The target was an orphan protein from Pseudoalteromonadaceae. Its site was a mostly helical surface where hydrophobic side chains lay among charged ones.

Target sequence: MSDIQFLNVDLEIESKQDIAQLVSDLGKSAMVLHYDKDETRQLARIEANIDVTSPDSAINHLCELIESCSRNALKQWLTCTKRTFDIGFQSGRNPKCFNQALHADTLLRISAIGAGIEITLYPVE

Starting nanobody (VHH): QVQLVESGGGVVQPGRSLRLSCAASGFWDVELNAGWYRQAPGKQRELVASIFVAGGTTNYADSVKGRFTISRDNSKNTMYLQMNSLKPEDTAVYYCATLAVSGAQFEYYWGQGTQVTVSS

Modelled complex:
């Protein structure tokens, strides 16, 4: 566990309105890790249900799933107050330089659906 | 079915301004993003500016930041591009486009383009 590695990308979504159709549509082809709702908000965390080797490929896969959602799910997407791709990395000592890229077309695709990016680094113990 | 029509192009001197309009006729089922693209002779089409429908977040190409402003009037179903401080490098055919669902899946819908020429 001393090596730096890409773990996965989680799509994080939150809305003050119902997002059940959106979560259901995404869940057909992605893994719904968490879906929680109360009277004031709904939130979900979704991860690609395929073997992904880079943030770029994971994000492109998730974008395709979002773009393929039903009309009602896309309306729910538009109500979200959070739409974020959370890129997870394990920290480590090696390699001394670790690079991961998002290509320009991927950045345009993220922006076109109104999403943002977060980066989460898990510590070395 | 849904048509996008650009207007406001023309020939202007460097340093001047133009305002492009993109009028949409018809309705989309769901619209996500709308924008302006341009293509100069011998070059690939590039994004100039875009606006996300919910909340109005905008993006601009680096080459136009601070000079161009995208806006939208939803009551008129019209999108605008205000182009200030024009440079010869801005010479291109300008297209409006929207990323939307009409029917089964999302696609880009494009206008026919309007020519902008910046020359002395």
């Amino acid at each position: 566990m001393s090596d730096i590695q890409f773990l996965n990308v989680d799509l994080e979504i939150e809305s003050k309105q119902d997002i059940a159709q959106l979560v259901s549509d995404l869940g057909k082809s992605a893994m719904v890790l968490h879906y929680d709702k109360d009277e004031t908000r709904q939130l979900a965390r979704i991860e690609a249900n395929i073997d992904v080797t880079s943030p770029d490929s994971a994000i492109n896969h998730l974008c395709e799933l979002i773009e393929s959602c039903s009309r009602n799910a896309l309306k729910q997407w538009l109500t979200c107050t959070k739409r974020t791709f959370d890129i997870g990395f394990q920290s480590g000592r090696n390699p001394k330089c670790f690079n991961q890229a998002l290509h320009a077309d991927t950045l345009l695709r993220i922006s076109a659906i109104g999403a943002g990016i977060e980066i989460t680094l898990y510590p070395v113990e | 079915q849904v048509q996008l029509v650009e207007s406001g192009g023309g020939v202007v001197q460097p340093g001047r301004s133009l305002r492009l309009s993109c009028a949409a006729s018809g309705f989309w089922d769901v619209e996500l993003n709308a924008g302006w693209y341009r293509q100069a002779p011998g070059k690939q089409r590039e994004l100039v500016a875009s606006i996300f429908v919910a909340g109005g977040t905008t993006n601009y190409a680096d080459s136009v930041k601070g000079r161009f402003t995208i806006s939208r009037d939803n009551s008129k179903n019209t999108m605008y591009l205000q182009m200030n401080s024009l440079k010869p490098e801005d010479t291109a055919v300008y297209y409006c486009a929207t990323l939307a669902v009409s029917g089964a899946q999302f696609e880009y819908y494009w206008g026919q383009g309007t020519q902008v020429t910046v020359s002395s």

All structures and binding effects described here were computed predictions rather than measurements. Numbering is sequential along each chain, not an antibody scheme.

At the start, the nanobody's CDR1 met target Arg71, Lys75 and Ala112, CDR2 covered the patch around target Leu78 and Ile113, and CDR3 reached target Glu67 and Leu74. Each step mutated the working design, the best nanobody so far.

## Step 1

Asn59 to Pro in CDR2, with Leu99 to Asp in CDR3, was predicted to destabilize the complex. Asn59 had hydrogen-bonded to target Ser111, which a proline side chain cannot do, while Leu99 had grazed target Ala112. The variant could not be placed reliably and was dropped.

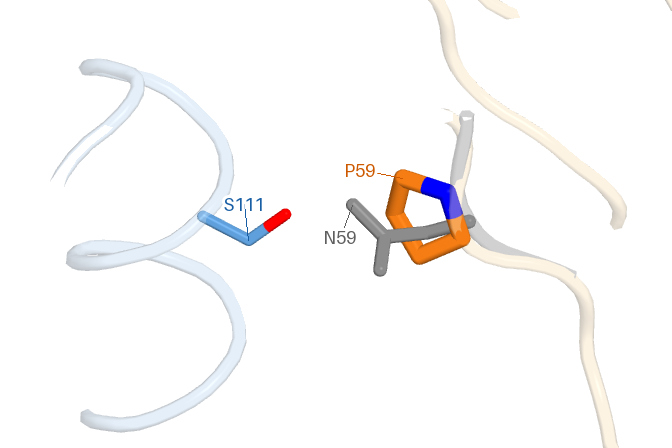
Asn59 (gray) to Pro (orange) beside target Ser111 (blue), overlaid on the earlier pose. Dashes in these pictures mark polar contacts in a single prediction; a bond that most other predictions lack is treated as absent in the text.

## Step 2

Ala54 to Asp in CDR2 was predicted to be destabilizing and was not kept. Alanine had rested against target Leu78. No dependable pose emerged, but a carboxylate plausibly suited that hydrophobic neighbor less than a methyl group did.

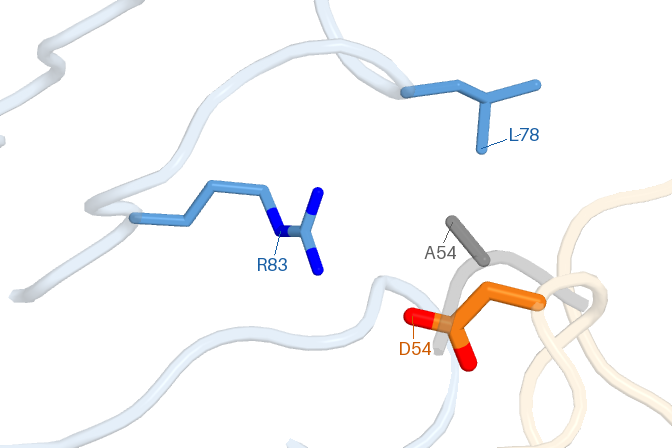
Ala54 to Asp near target Leu78 and Arg83.

## Step 3

Pairing Asp29 to Gln in CDR1 with Phe52 to Met in CDR2 destabilized the modelled complex. Asp29 had formed a salt bridge with target Arg71, and Phe52 had covered target Leu78, Arg83, Ala112, Ile113 and Gly114. Losing either the charge or the ring could have mattered. The pose was uncertain, and neither mutation was kept.

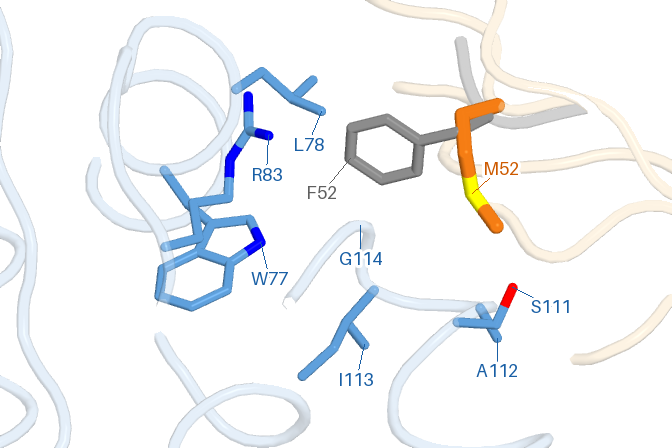
Phe52 to Met near target Leu78, Arg83 and Ile113, overlaid on the earlier pose.

## Step 4

Leu32 to Glu in CDR1 was predicted to destabilize the complex and was set aside. Leucine had lightly touched target Leu78, Ala112 and Ile113. The new geometry was unresolved, though a charge would probably be costly among these nonpolar residues.

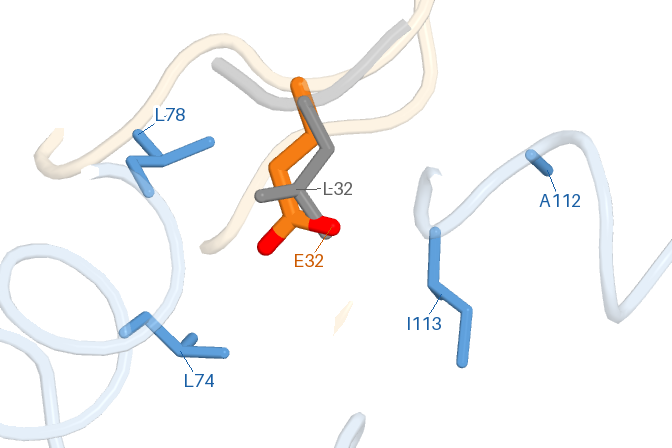
Leu32 to Glu near target Leu74, Leu78, Ala112 and Ile113, overlaid on the earlier pose.

## Step 5

For Asp29 to Pro in CDR1 with Tyr108 to Phe in CDR3, the prediction was a less stable complex. Proline could not replace the salt bridge to target Arg71, whereas Tyr108 had only brushed target Ala112. Without a reliable pose, the lost charge remained only a suspect. Both mutations were discarded.

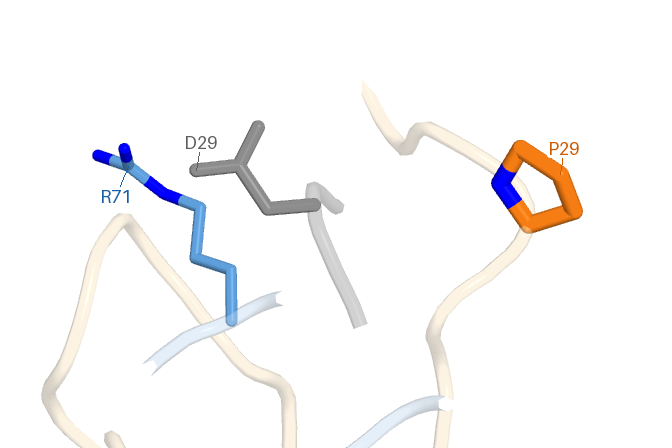
Asp29 to Pro beside target Arg71, overlaid on the earlier pose.

## Step 6

Asn33 to Val in CDR1 and Val101 to Phe in CDR3 were together predicted to destabilize the complex. Asn33 had lain against target Ala112, and Val101 had just reached target Leu74. No trustworthy new contacts explained the result, and the working design stood.

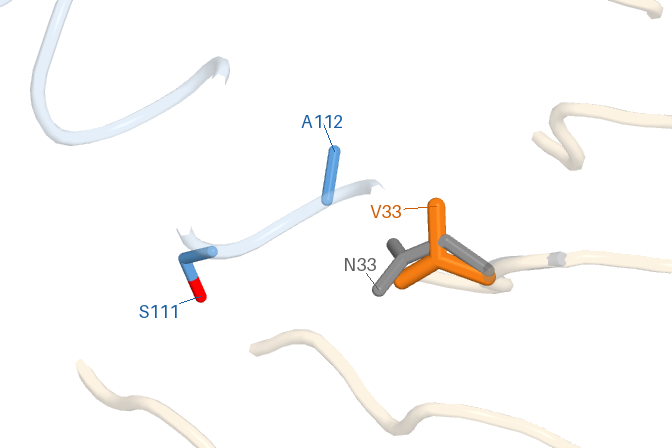
Asn33 to Val near target Ser111 and Ala112, overlaid on the earlier pose.

## Step 7

Mutating Glu31 to Tyr in CDR1 lowered the predicted stability of the complex, so glutamate stayed. Its marginal contact with target Leu78 offered little explanation, and the variant's placement was uncertain.

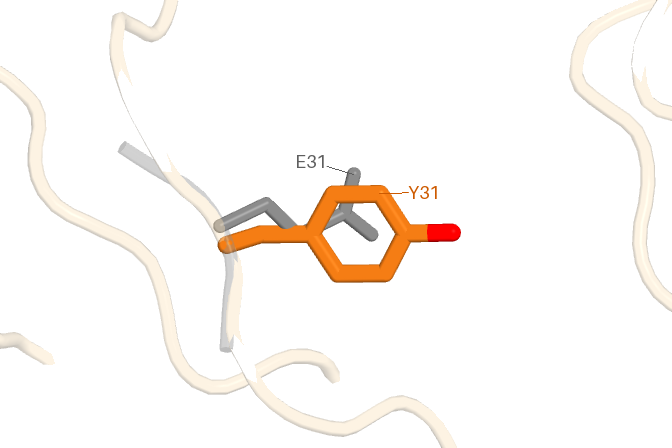
Glu31 to Tyr, with no target residue close enough to be drawn.

## Step 8

Phe52 to Tyr in CDR2 plus Val101 to Tyr in CDR3 was predicted to be destabilizing and was rejected. An added hydroxyl may have fitted poorly where Phe52 met target Leu78 and Ile113, or a ring at 101 may have crowded target Leu74. No clear pose separated these possibilities.

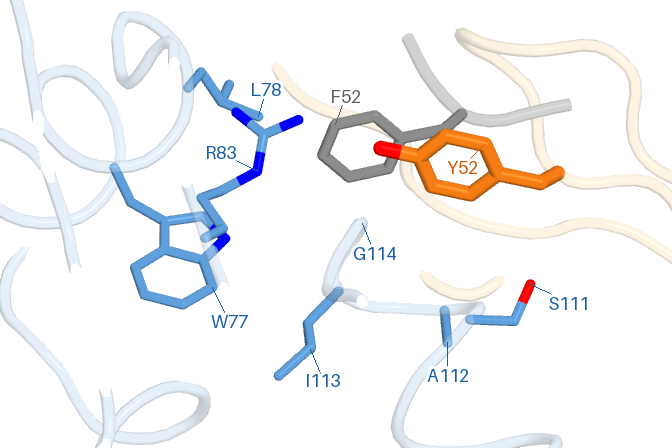
Phe52 to Tyr among target Trp77, Leu78, Arg83 and Ile113.

## Step 9

With Leu32 to Tyr in CDR1 and Phe52 to Pro in CDR2, the modelled complex was destabilized. Proline probably could not span the target patch from Leu78 to Gly114 as the aromatic ring had. Tyrosine's effect at the lightly engaged position 32 was unknown, since the pose was unresolved. Neither was retained.

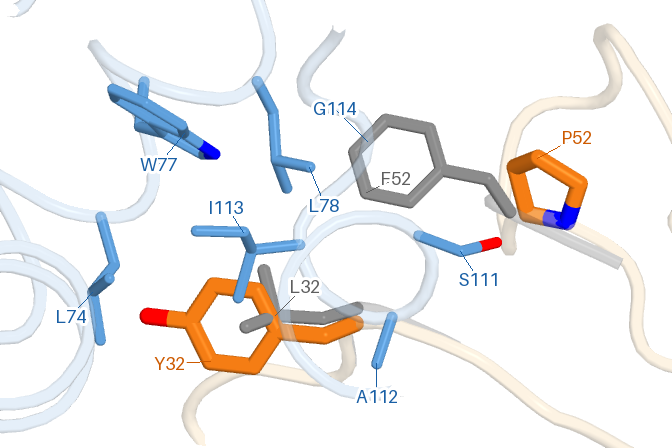
Phe52 to Pro and Leu32 to Tyr near target Leu74, Leu78 and Ile113, overlaid on the earlier pose.

## Step 10

Ala54 to Gln in CDR2, alongside Leu99 to Val in CDR3, was predicted to destabilize the complex. Glutamine may have been too large or polar beside target Leu78, and valine too short to reach target Ala112. No reliable structure confirmed either idea, and the pair was dropped.

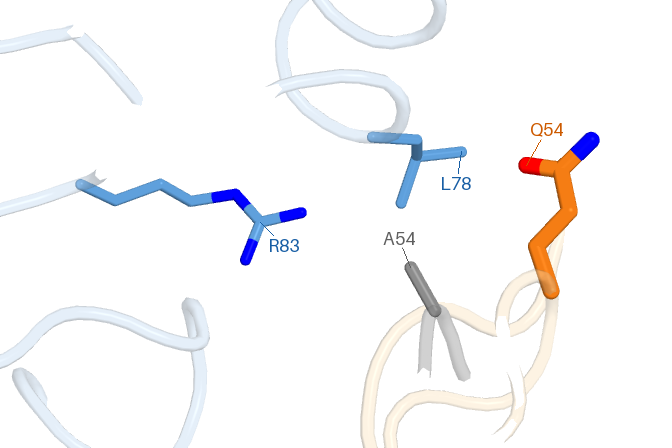
Ala54 to Gln near target Leu78 and Arg83.

## Step 11

Combining Val30 to Tyr in CDR1 with Phe52 to Asp in CDR2 gave a predicted destabilization. Val30 had nestled against target Arg71 and Lys75, where tyrosine might not fit, and aspartate seemed a poor substitute for a ring against target Leu78 and Ile113. The pose was doubtful, and the starting sequence remained the working design.

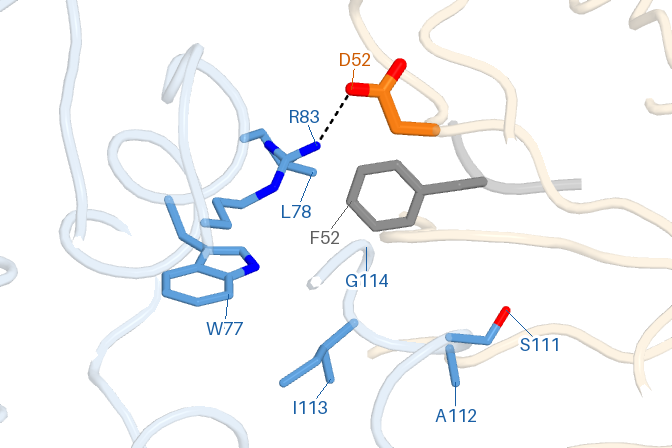
Phe52 to Asp among target Leu78, Arg83, Ala112 and Ile113.

## Step 12

Leu32 to Phe in CDR1, with Ala104 to Asp in CDR3, was predicted to stabilize the complex, and both were carried forward. Where leucine had made only glancing contacts, Phe32 packed against target Leu74, Trp77, Leu78 and Ile113. Leu99 settled onto target Ala112, while Val30 lost its packing with target Arg71, and Ala54 with target Leu78. Fuller hydrophobic packing may have helped, but so might Asp104, although neither residue at 104 steadily touched the target.

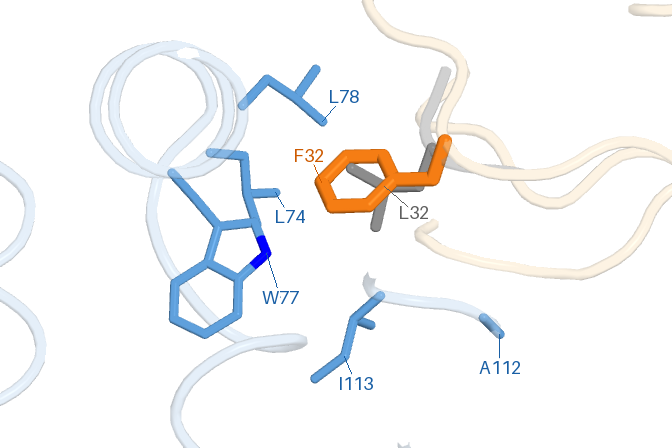
Leu32 to Phe among target Leu74, Trp77, Leu78 and Ile113.

## Step 13

Phe32 to Leu and Ala34 to Ser, both in CDR1, further stabilized the modelled complex and entered the working design. Leu32 again made only light contacts, and position 34 had no steady ones before or after. However, Val30 regained target Arg71, and the backbone of the nanobody's Gly103 hydrogen-bonded to that arginine. The loops may have settled differently, though neither mutation could be credited alone.

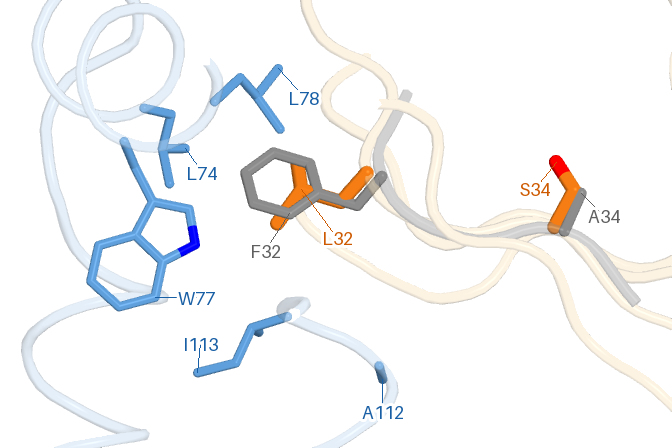
Phe32 to Leu and Ala34 to Ser, with target Leu74, Trp77, Leu78 and Ile113.

## Step 14

Val30 to Leu with Glu31 to Arg, both in CDR1, was predicted to destabilize the complex severely. Val30 had fitted against target Arg71, Leu74 and Lys75, while Glu31 had skimmed target Leu78. Extra bulk, or positive charge near that basic patch, could have been responsible. The variant lacked a credible pose and was discarded.

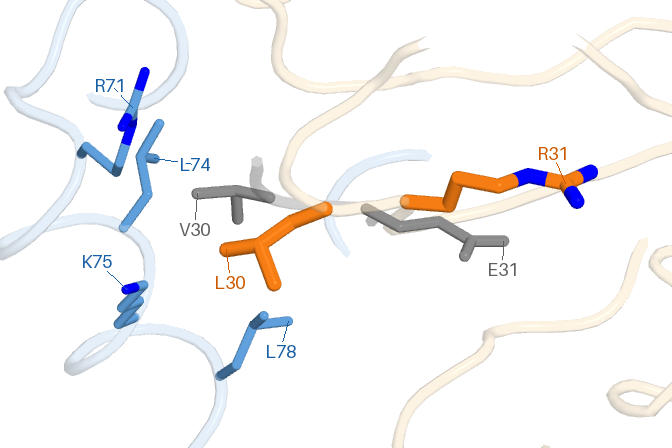
Val30 to Leu and Glu31 to Arg near target Arg71, Leu74, Lys75 and Leu78.

## Step 15

Asp29 to Leu in CDR1 caused a large predicted destabilization and was not kept. Aspartate had both packed against target Arg71 and paired with its charge. Although the new pose was uncertain, this single swap for a nonpolar residue of similar shape suggested that the salt bridge mattered.

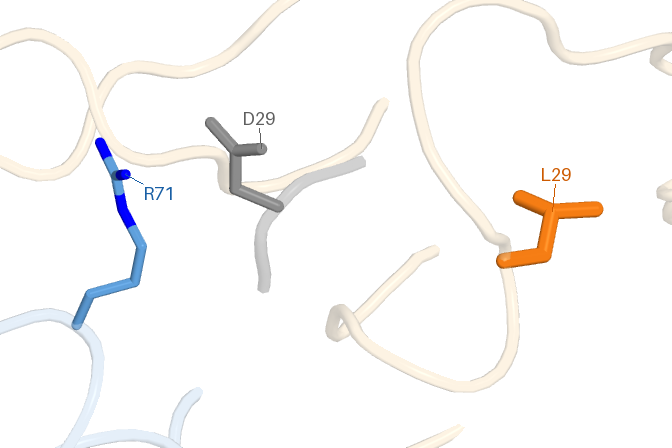
Asp29 to Leu beside target Arg71, overlaid on the earlier pose.

## Step 16

The CDR1 pair Asp29 to Gln and Asn33 to Ser sharply destabilized the computed complex. Glutamine offered polarity but no charge for target Arg71, and serine had less bulk to rest on target Ala112. Either might have contributed to the result, which came without a dependable pose. The working design was unchanged.

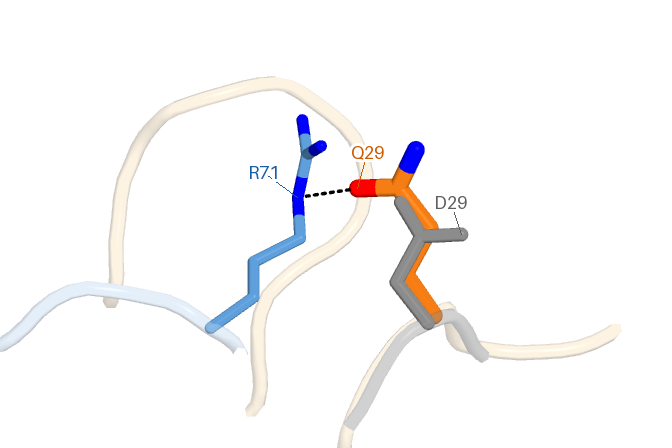
Asp29 to Gln beside target Arg71.

## Step 17

Phe106 to Leu in CDR3 was predicted to stabilize the complex greatly and was adopted. Leucine kept the same target partners, Glu67 and Leu74, while the nanobody's Leu32 now packed against target Leu78. The smaller side chain may have allowed closer seating on the helix, although the contacts only partly explained so large a gain.

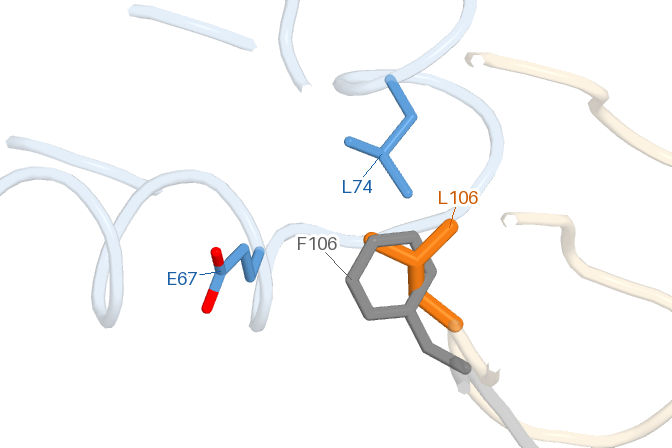
Phe106 to Leu beside target Glu67 and Leu74.

## Step 18

Val30 to Asp in CDR1 with Phe52 to Ile in CDR2 was predicted to destabilize the complex greatly and was rejected. The nanobody took a different pose. Asp30 held none of valine's contacts with target Arg71, Leu74 and Lys75, and Ile52 lay on target Ser29, Ala30 and Asn49, away from phenylalanine's patch. Altering both packing residues apparently cost the nanobody its original seat.

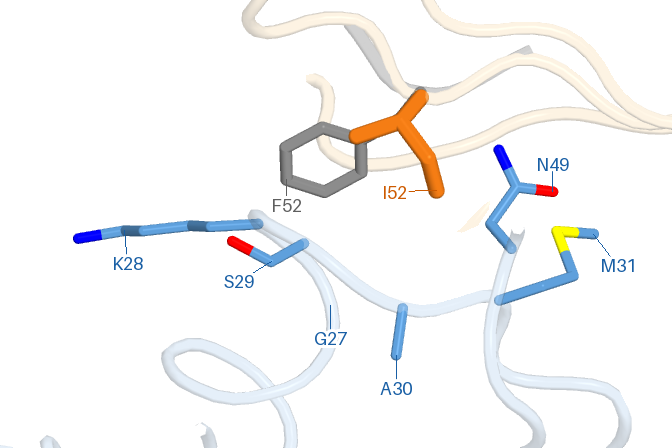
Phe52 to Ile near target Ser29, Ala30 and Asn49, with the old binder overlaid on the new pose.

## The resulting design

The best design came from step 17 and differed from the start by Ala34 to Ser, Ala104 to Asp and Phe106 to Leu. Its complex was predicted to be far more stable, with a confidently modelled interface.

Final sequence: QVQLVESGGGVVQPGRSLRLSCAASGFWDVELNSGWYRQAPGKQRELVASIFVAGGTTNYADSVKGRFTISRDNSKNTMYLQMNSLKPEDTAVYYCATLAVSGDQLEYYWGQGTQVTVSS

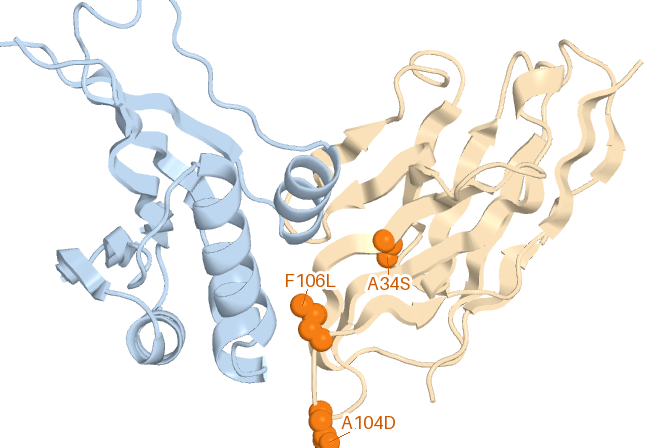
The final complex, with the target pale blue, the nanobody pale orange and side chains differing from the start as orange spheres.

The predictions favored a binder that engaged target Arg71 through an acidic side chain at 29, a compact valine at 30 and the backbone of Gly103. They also favored nonpolar cover for the neighboring surface: Phe52 across target Leu78, Arg83 and Ala112 through Gly114, with Leu32, Val53 and a small Ala54 also against target Leu78. At 106, leucine suited target Glu67 and Leu74 better than phenylalanine. Asn33 on target Ala112 and framework Leu47 on target Leu108 completed the interface. Ser34 and Asp104 made no steady target contact and were never tested alone.

The clearest changes to avoid were removing the charge at 29, placing acids at 32 or 54, and putting tyrosine at 31. Every replacement of Val30 or Phe52 was also predicted to be destabilizing, though always alongside another mutation.